The target was ribonucleotide-diphosphate reductase subunit alpha from Haemophilus influenzae.

Target sequence: MNKSLMVTKRDGTQEQINLDKIHRVITWAAEGLDNVSVSQVELRSHIQFYEGIRTSDIHETIIKAAADLISKDSPDYQYLAARLAIFHLRKKAYGHFDPLVYTITSKN

Starting nanobody, numbered sequentially: QVQLVESGGGLVQPRGSLRLSCAASGFTSSIYSSSWYRQAPGKEREMVSTIIFVTNITNYSDSVKGRFTISRDNAKNTVYLHMNSLKPEDTAVYYCNAYTFEGKPWGQGTQVTVSS

Here is the predicted structure of the unmutated complex.
């Protein structure tokens, strides 16, 4: 994927896309789930990223990618999508937080 | 704890419509997503539709796409399944399920029968 892509943050400032952070968030969301693929969520979402994309749109694209993978054979994507949505909501409310701190409360 | 109660099931003619309700009570702010499942006699329970609460993103199984719509009313803590163009194959007990901070509670189900 395009590792040099610039993204637009909530305050209007720009920064280089952090694919490793995105990967860590999706990996966190997939923890303990059956028959889900972090790589499939990344593939479906990353091809939609573009120069100047807002970080909020990145999060929504990733959530939709996970939700689109929900199927009879892979129903746990519903939990992956929900966890990603919770992460996005909590990031908006509290600014930045470490997904590892959140693992205990979101796995219930 | 979250408790779920389904309602709105019944007997309906082919190509008819029905609206199921899933009323949530208790710690409803802890609900992250809700799903409808169904189980026909002699078959395994299967997912029908899911709604992600924060985003309102929805998903549908292939067998119901274009015919069923999931929605919610936050003020009433209720999730709906609007079923149109019903077929005899849709005959099943329909269950509401939620993914919450505390667990994944199920409702007791509501019977939908589509006469052939």
């Amino acid at each position: 994927m395009n590792k040099s892509l610039m993204v637009t943050k909530r305050d209007g400032t720009q920064e280089q896309i952090n694919l490793d952070k995105i990967h860590r968030v999706i990996t966190w969301a997939a923890e303990g789930l059956d028959n889900v693929s972090v790589s499939q969520v990344e593939l479906r979402s990353h091809i939609q990223f573009y120069e100047g994309i807002r970080t909020s749109d990145i999060h929504e694209t990733i959530i939709k990618a996970a939700a689109d993978l929900i199927s009879k054979d892979s129903p746990d994507y519903q939990y992956l999508a929900a966890r990603l949505a919770i992460f996005h909501l909590r990031k908006k409310a509290y600014g930045h937080f470490d997904p590892l701190v959140y693992t205990i409360t979101s796995k219930n | 704890q979250v408790q779920l109660v389904e309602s709105g099931g019944g007997l309906v003619q082919p190509r008819g419509s029905l609206r199921l309700s899933c009323a949530a009570s208790g710690f409803t702010s802890s609900i992250y997503s809700s799903s409808w499942y169904r189980q026909a006699p002699g078959k395994e329970r299967e997912m029908v539709s899911t709604i992600i609460f924060v985003t309102n993103i929805t998903n549908y199984s292939d067998s119901v796409k274009g015919r069923f719509t999931i929605s919610r009313d936050n003020a009433k803590n209720t999730v709906y399944l609007h079923m149109n163009s019903l077929k005899p194959e849709d005959t099943a007990v329909y269950y509401c399920n939620a993914y919450t901070f505390e667990g994944k509670p199920w409702g007791q189900g509501t019977q939908v029968t589509v006469s052939s």

All structures and effects on binding were computed predictions rather than measurements.

## Mutant 1: positions 54 and 59

Following the binder changes valine 54 to tyrosine and asparagine 59 to leucine, both in CDR2, predicted binding fell far below that of the starting design, the first reference. Val54 had rested against target Leu89, while Asn59 had touched target Ile70 and hydrogen-bonded to the backbone of target Ala67. The mutant could not be placed reliably. Tyrosine's bulk or leucine's inability to make that bond could have been responsible.

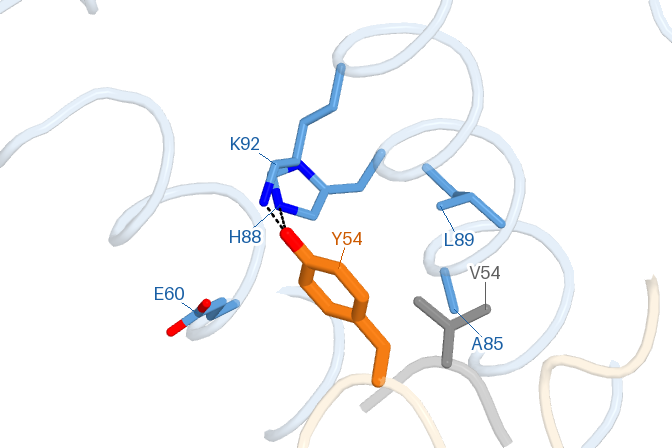
Valine 54 to tyrosine, with the old side chain gray, the new one orange, and target residues including Ala85 and Leu89 blue. Only one of the repeated predictions is pictured each time, with dashes for its possible hydrogen bonds; only those that persist from model to model count as bonds in the text.

## Mutant 2: position 32

With tyrosine 32 changed to lysine in CDR1, the binder was predicted to bind far worse. The ring had lain against Ile86 on a target helix, and no dependable binding position emerged without it. Lysine may have covered that hydrophobic side chain poorly.

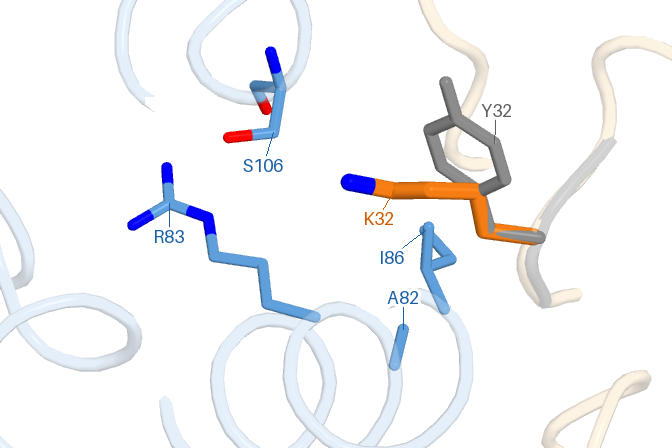
Tyrosine 32 to lysine, overlaid on the earlier pose beside target Arg83 and Ile86.

## Mutant 3: positions 33 and 35

The variant combining serine 33 to histidine and serine 35 to valine was a much weaker predicted binder than the reference. In CDR1, Ser33 had grazed target Gln78 and Ala82, and Ser35 had hydrogen-bonded to that glutamine. The mutant's placement was uncertain, perhaps because valine lacked the hydroxyl or histidine crowded the site.

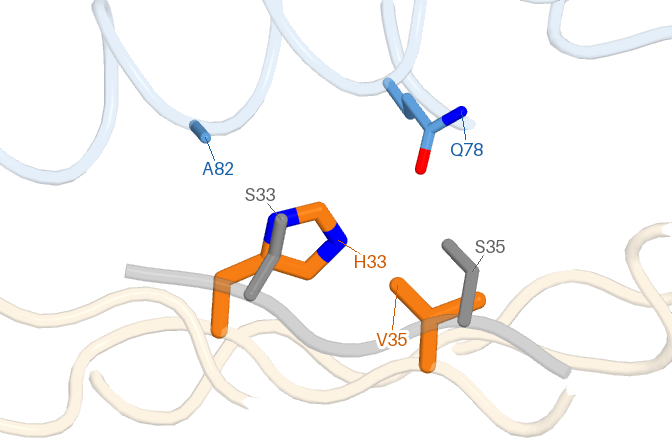
Serine 33 to histidine and serine 35 to valine, with target Gln78 and Ala82.

## Mutant 4: position 99

The binder with tyrosine 99 changed to lysine was expected to bind far less avidly than the reference. This CDR3 tyrosine had packed against target Tyr79 and Ala82 and hydrogen-bonded to target Arg83. Lysine removed the ring and would bring positive charge near the arginine, plausibly explaining why no convincing complex emerged.

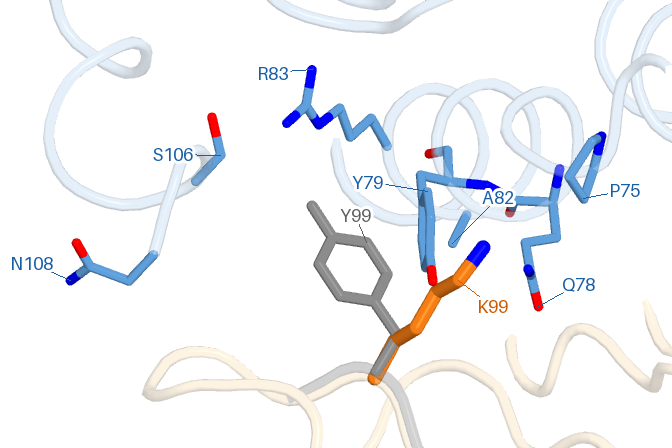
Tyrosine 99 to lysine, overlaid on the earlier pose beside target Tyr79, Ala82 and Arg83.

## Mutant 5: position 55

Changing threonine 55 to valine in CDR2 left the binder gripping more tightly in the prediction. Threonine had only brushed target Ile63 and Ala85, whereas valine settled against the isoleucine. Replacing a hydroxyl with a methyl probably suited this nonpolar patch. The backbone of binder Thr100 also gained a hydrogen bond to target Ser106. This mutant became the reference.

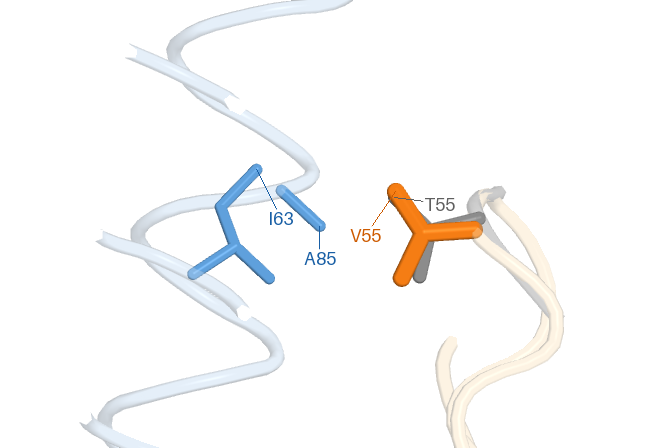
Threonine 55 to valine, with target Ile63 and Ala85.

## Mutant 6: position 99

What changing tyrosine 99 to glutamate did was sharply reduce predicted binding. The tyrosine had contacted target Tyr79, Ala82, Arg83 and now Ser106. Glutamate could in principle pair with the arginine, yet it gave no reliable complex. Since both charges fared badly, the ring's packing probably mattered.

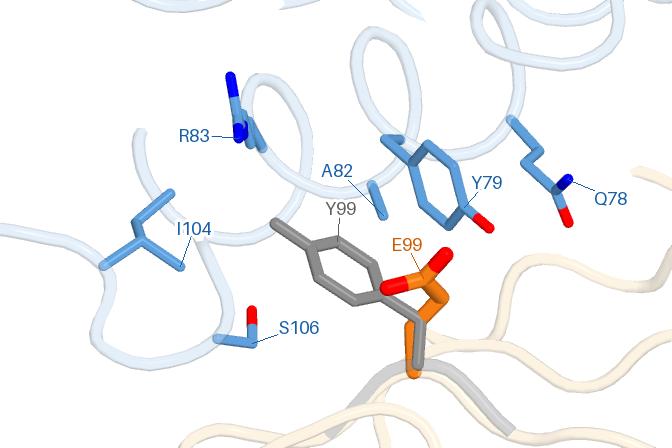
Tyrosine 99 to glutamate, overlaid on the earlier pose beside target Tyr79 and Arg83.

## Mutant 7: positions 54 and 101

After the changes valine 54 to leucine and phenylalanine 101 to alanine, the complex showed improved predicted binding. The longer leucine kept valine's contacts with target Ala85 and Leu89 and also reached target Ile86. In CDR3, Ala101 gave up the packing and backbone hydrogen bond with target Thr105, and Thr100 lost its bond to target Ser106.

Elsewhere, binder Glu46 gained a salt bridge to target Lys72, and binder Val55 met target Ala85. Fuller coverage of the helix may have outweighed the losses, though neither change was tested alone. Both were carried into the new reference.

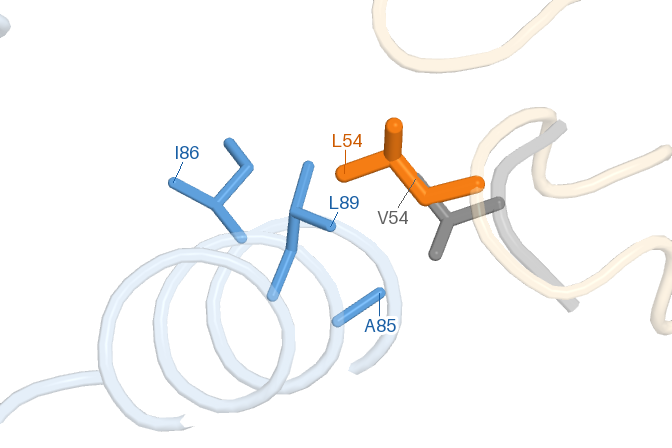
Valine 54 to leucine, with target Ala85, Ile86 and Leu89.

## Mutant 8: position 52

When isoleucine 52 was changed to glutamate, the binder was predicted to bind much worse. This CDR2 isoleucine had sat against target Ala81, and the mutant had no trustworthy placement. Burying a carboxylate against a nonpolar surface was the likely cost.

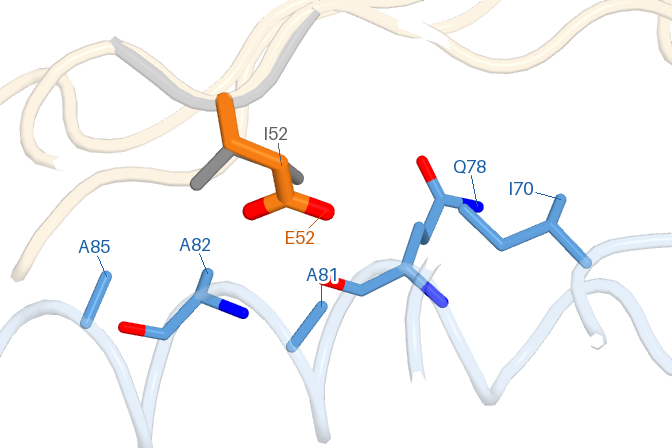
Isoleucine 52 to glutamate, overlaid on the earlier pose beside target Ala81 and Ala82.

## Mutant 9: positions 32 and 97

The variant pairing tyrosine 32 to leucine with asparagine 97 to valine was computed to be a far weaker binder than the reference. Tyr32 had covered target Ile86, while Asn97 in CDR3 had scarcely reached target Tyr79. No clear binding position remained. Leucine may have been a poor substitute for the ring, but the two effects could not be separated.

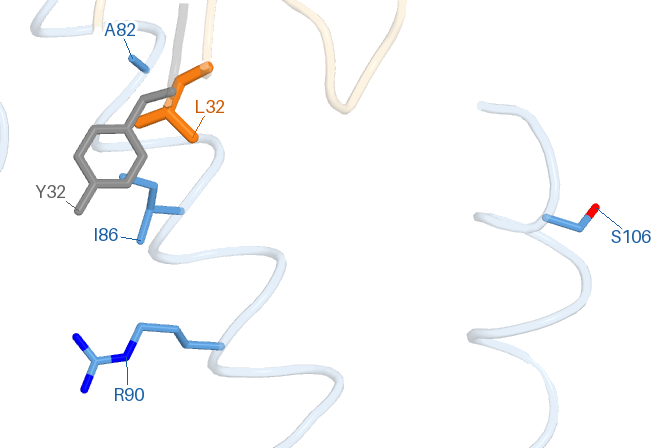
Tyrosine 32 to leucine, with target Ala82 and Ile86.

## Mutant 10: position 55

The binder with valine 55 changed to asparagine was expected to bind less avidly than the reference. Valine's packing against target Ile63 and Ala85 gave way to glancing contacts with those residues and target Glu60. As with threonine earlier, a polar group seemed less suited to this patch.

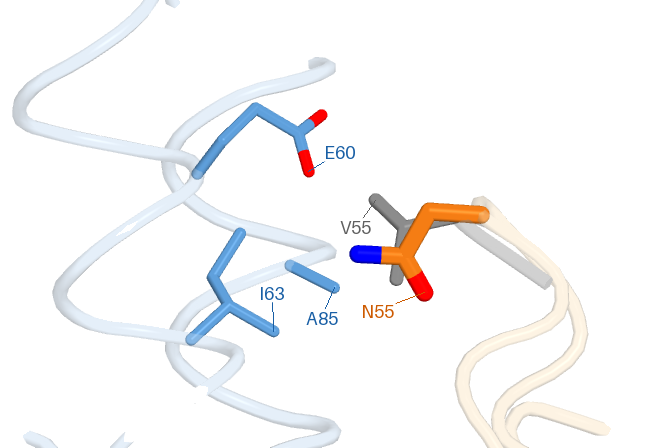
Valine 55 to asparagine, with target Glu60, Ile63 and Ala85.

## Mutant 11: positions 32 and 58

Changing tyrosine 32 to methionine and threonine 58 to isoleucine left the modelled binder holding less tightly. Methionine still touched target Ile86, but position 58 in CDR2 lost its faint contact with target Lys64, and binder Met47 came off target Gln78. These small shifts did not clearly explain the decline.

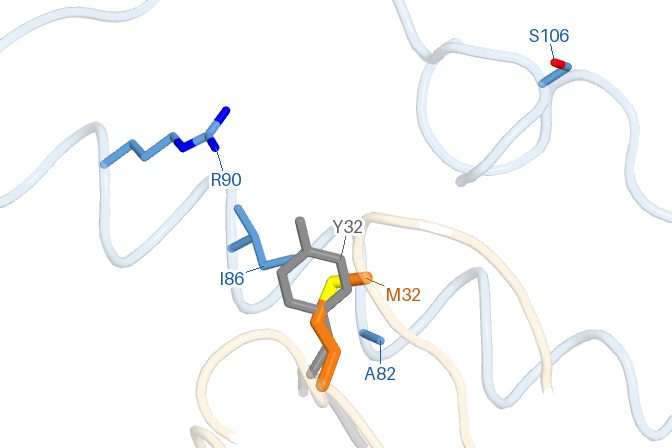
Tyrosine 32 to methionine, with target Ile86 and Arg90.

## Mutant 12: positions 32 and 35

Changing tyrosine 32 to arginine and serine 35 to threonine basically left predicted binding as it was. Arginine kept the packing against target Ile86, and threonine kept the hydrogen bond to target Gln78, although binder Met47 lost touch with that glutamine. Positive charge alone therefore seemed unlikely to explain the Lys32 result, and arginine's flat end may have partly mimicked the ring. Neither change was kept.

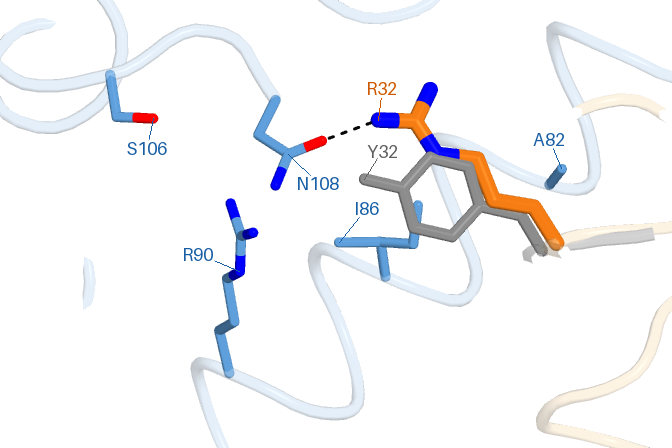
Tyrosine 32 to arginine, with target Ile86 and Arg90.

## Mutant 13: positions 50 and 59

Following the CDR2 changes threonine 50 to serine and asparagine 59 to methionine, the complex showed severely impaired predicted binding. Position 50 traded packing against target Ile70 for a hydrogen bond to target Gln78. Met59 still touched target Ile70 but lost the bond to the backbone of target Ala67. That loss was a plausible cause, as in mutant 1, though Asn59 was never changed alone.

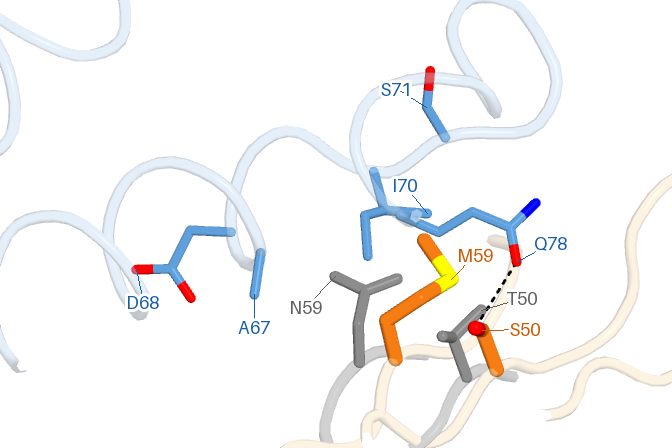
Threonine 50 to serine and asparagine 59 to methionine, with target Ala67, Ile70 and Gln78.

## Mutant 14: position 57

With isoleucine 57 changed to valine in CDR2, the binder was predicted to bind about equally well. The shorter side chain stayed against target Lys64 but no longer reached target Ile63, suggesting that this contact was dispensable. The reference stood.

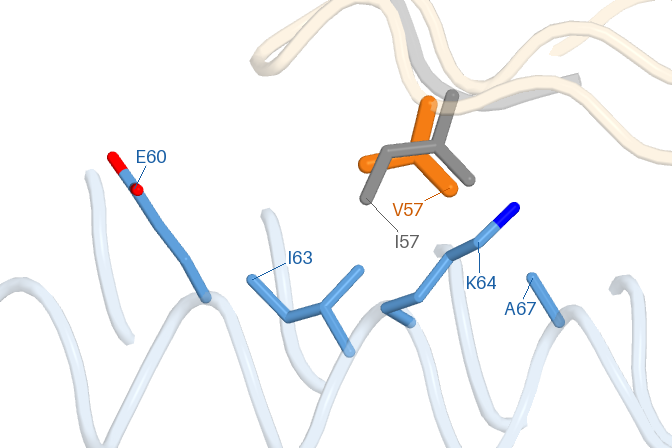
Isoleucine 57 to valine, with target Ile63 and Lys64.

## Mutant 15: positions 33 and 34

The variant carrying serine 33 to threonine and serine 34 to methionine was a stronger predicted binder than the reference. Thr33 turned a marginal contact with target Gln78 into a hydrogen bond, while position 34 made no lasting target contact before or after. Binder Met47 shifted from target Ile70 and Gln78 to target Ser71 and Lys72, and binder Ile52 left target Ala81. The new bond may have helped, but an indirect effect of Met34 was also possible. Both CDR1 changes entered the reference.

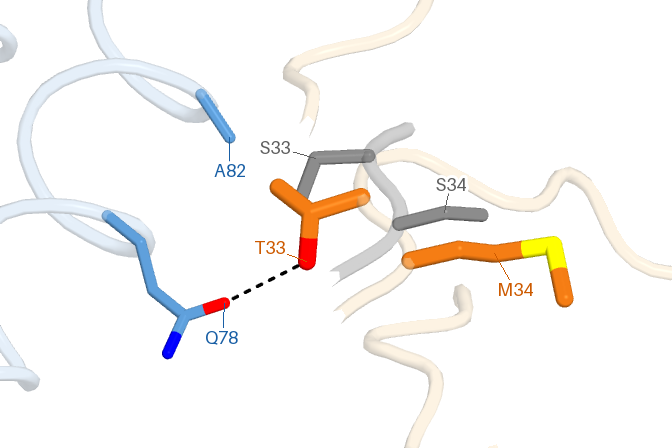
Serine 33 to threonine and serine 34 to methionine, with target Gln78 and Ala82.

## Mutant 16: positions 52 and 57

The binder with isoleucine 52 changed to methionine and isoleucine 57 to valine was expected to bind less avidly than the reference. Met52 kept target Ala82 and added target Ala67, Ile70 and Ala81, while Val57 kept target Ala67 but lost target Lys64. Binder Tyr32 gained target Ala82, but binder Leu54 lost target Ile86, and binder Tyr99 lost its bond to target Arg83.

Because Val57 had been tolerated in the previous reference, methionine was the likelier cause, its longer reach perhaps disturbing more valuable contacts.

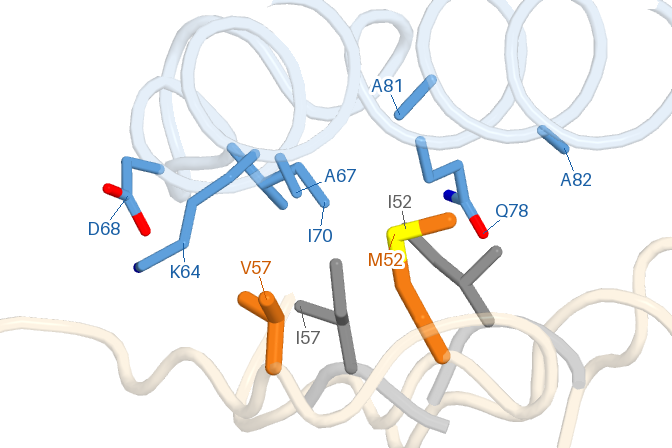
Isoleucine 52 to methionine and isoleucine 57 to valine, with target Lys64, Ala67, Ile70 and Ala82.

## Mutant 17: positions 35 and 54

Changing serine 35 to histidine and leucine 54 to tryptophan left the binder with a far looser predicted hold. Ser35 had bonded to target Gln78, and Leu54 had fitted against target Ala85, Ile86 and Leu89. The mutant found no well-defined position, possibly because one or both rings were too bulky.

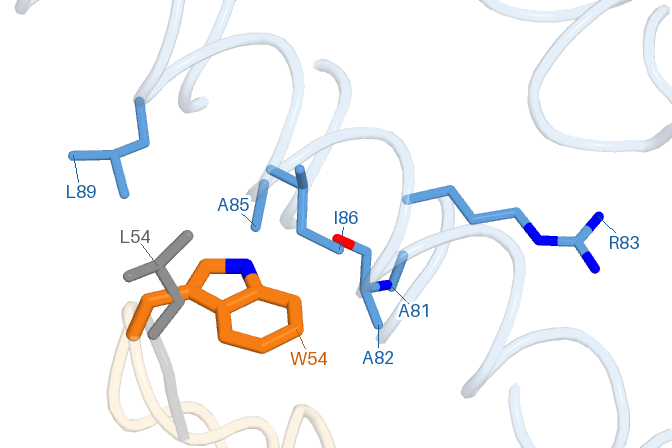
Leucine 54 to tryptophan, overlaid on the earlier pose beside target Ala85, Ile86 and Leu89.

## The resulting design

Mutant 15 was the best overall, carrying Thr33, Met34, Leu54, Val55 and Ala101. Its predicted binding was far better than the start's, and its interface was modelled with moderate confidence.

Final sequence: QVQLVESGGGLVQPRGSLRLSCAASGFTSSIYTMSWYRQAPGKEREMVSTIIFLVNITNYSDSVKGRFTISRDNAKNTVYLHMNSLKPEDTAVYYCNAYTAEGKPWGQGTQVTVSS

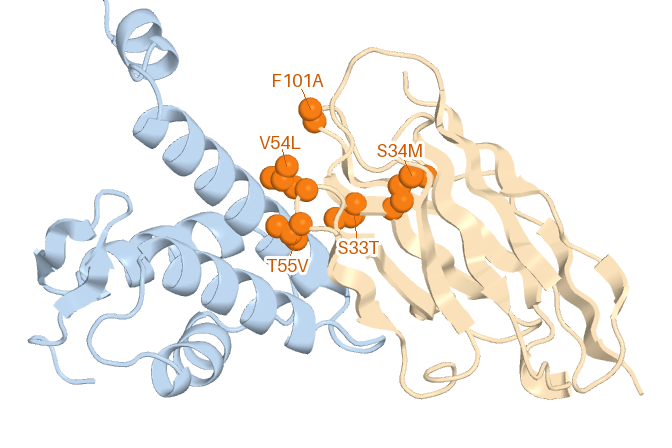
The final complex, with the target pale blue, the binder pale orange and side chains differing from the start as orange spheres.

## What the predictions favored

Around target Gln78, the predictions favored hydroxyl groups: binder Thr33, Ser35, Tyr37 and Thr50 all hydrogen-bonded to it. Against the target's helices they favored moderately sized aliphatic side chains, with Ile52 on target Ala82, Leu54 on target Ala85, Ile86 and Leu89, and Val55 on target Ile63. Isoleucine or valine served at binder position 57.

They also favored keeping Tyr99 against target Tyr79 and Arg83, Asn59 at the backbone of target Ala67, and Tyr32 on target Ile86, although Arg32 was tolerated alongside Thr35. Framework Glu46 and Met47 engaged the target loop at Lys72.

The changes to avoid were a charge at binder position 99, glutamate at 52, lysine at 32 and polar side chains at 55. On evidence from paired changes only, the predictions also disfavored aromatic rings at 54, loss of the hydroxyl at 35 and hydrophobic replacements at 59.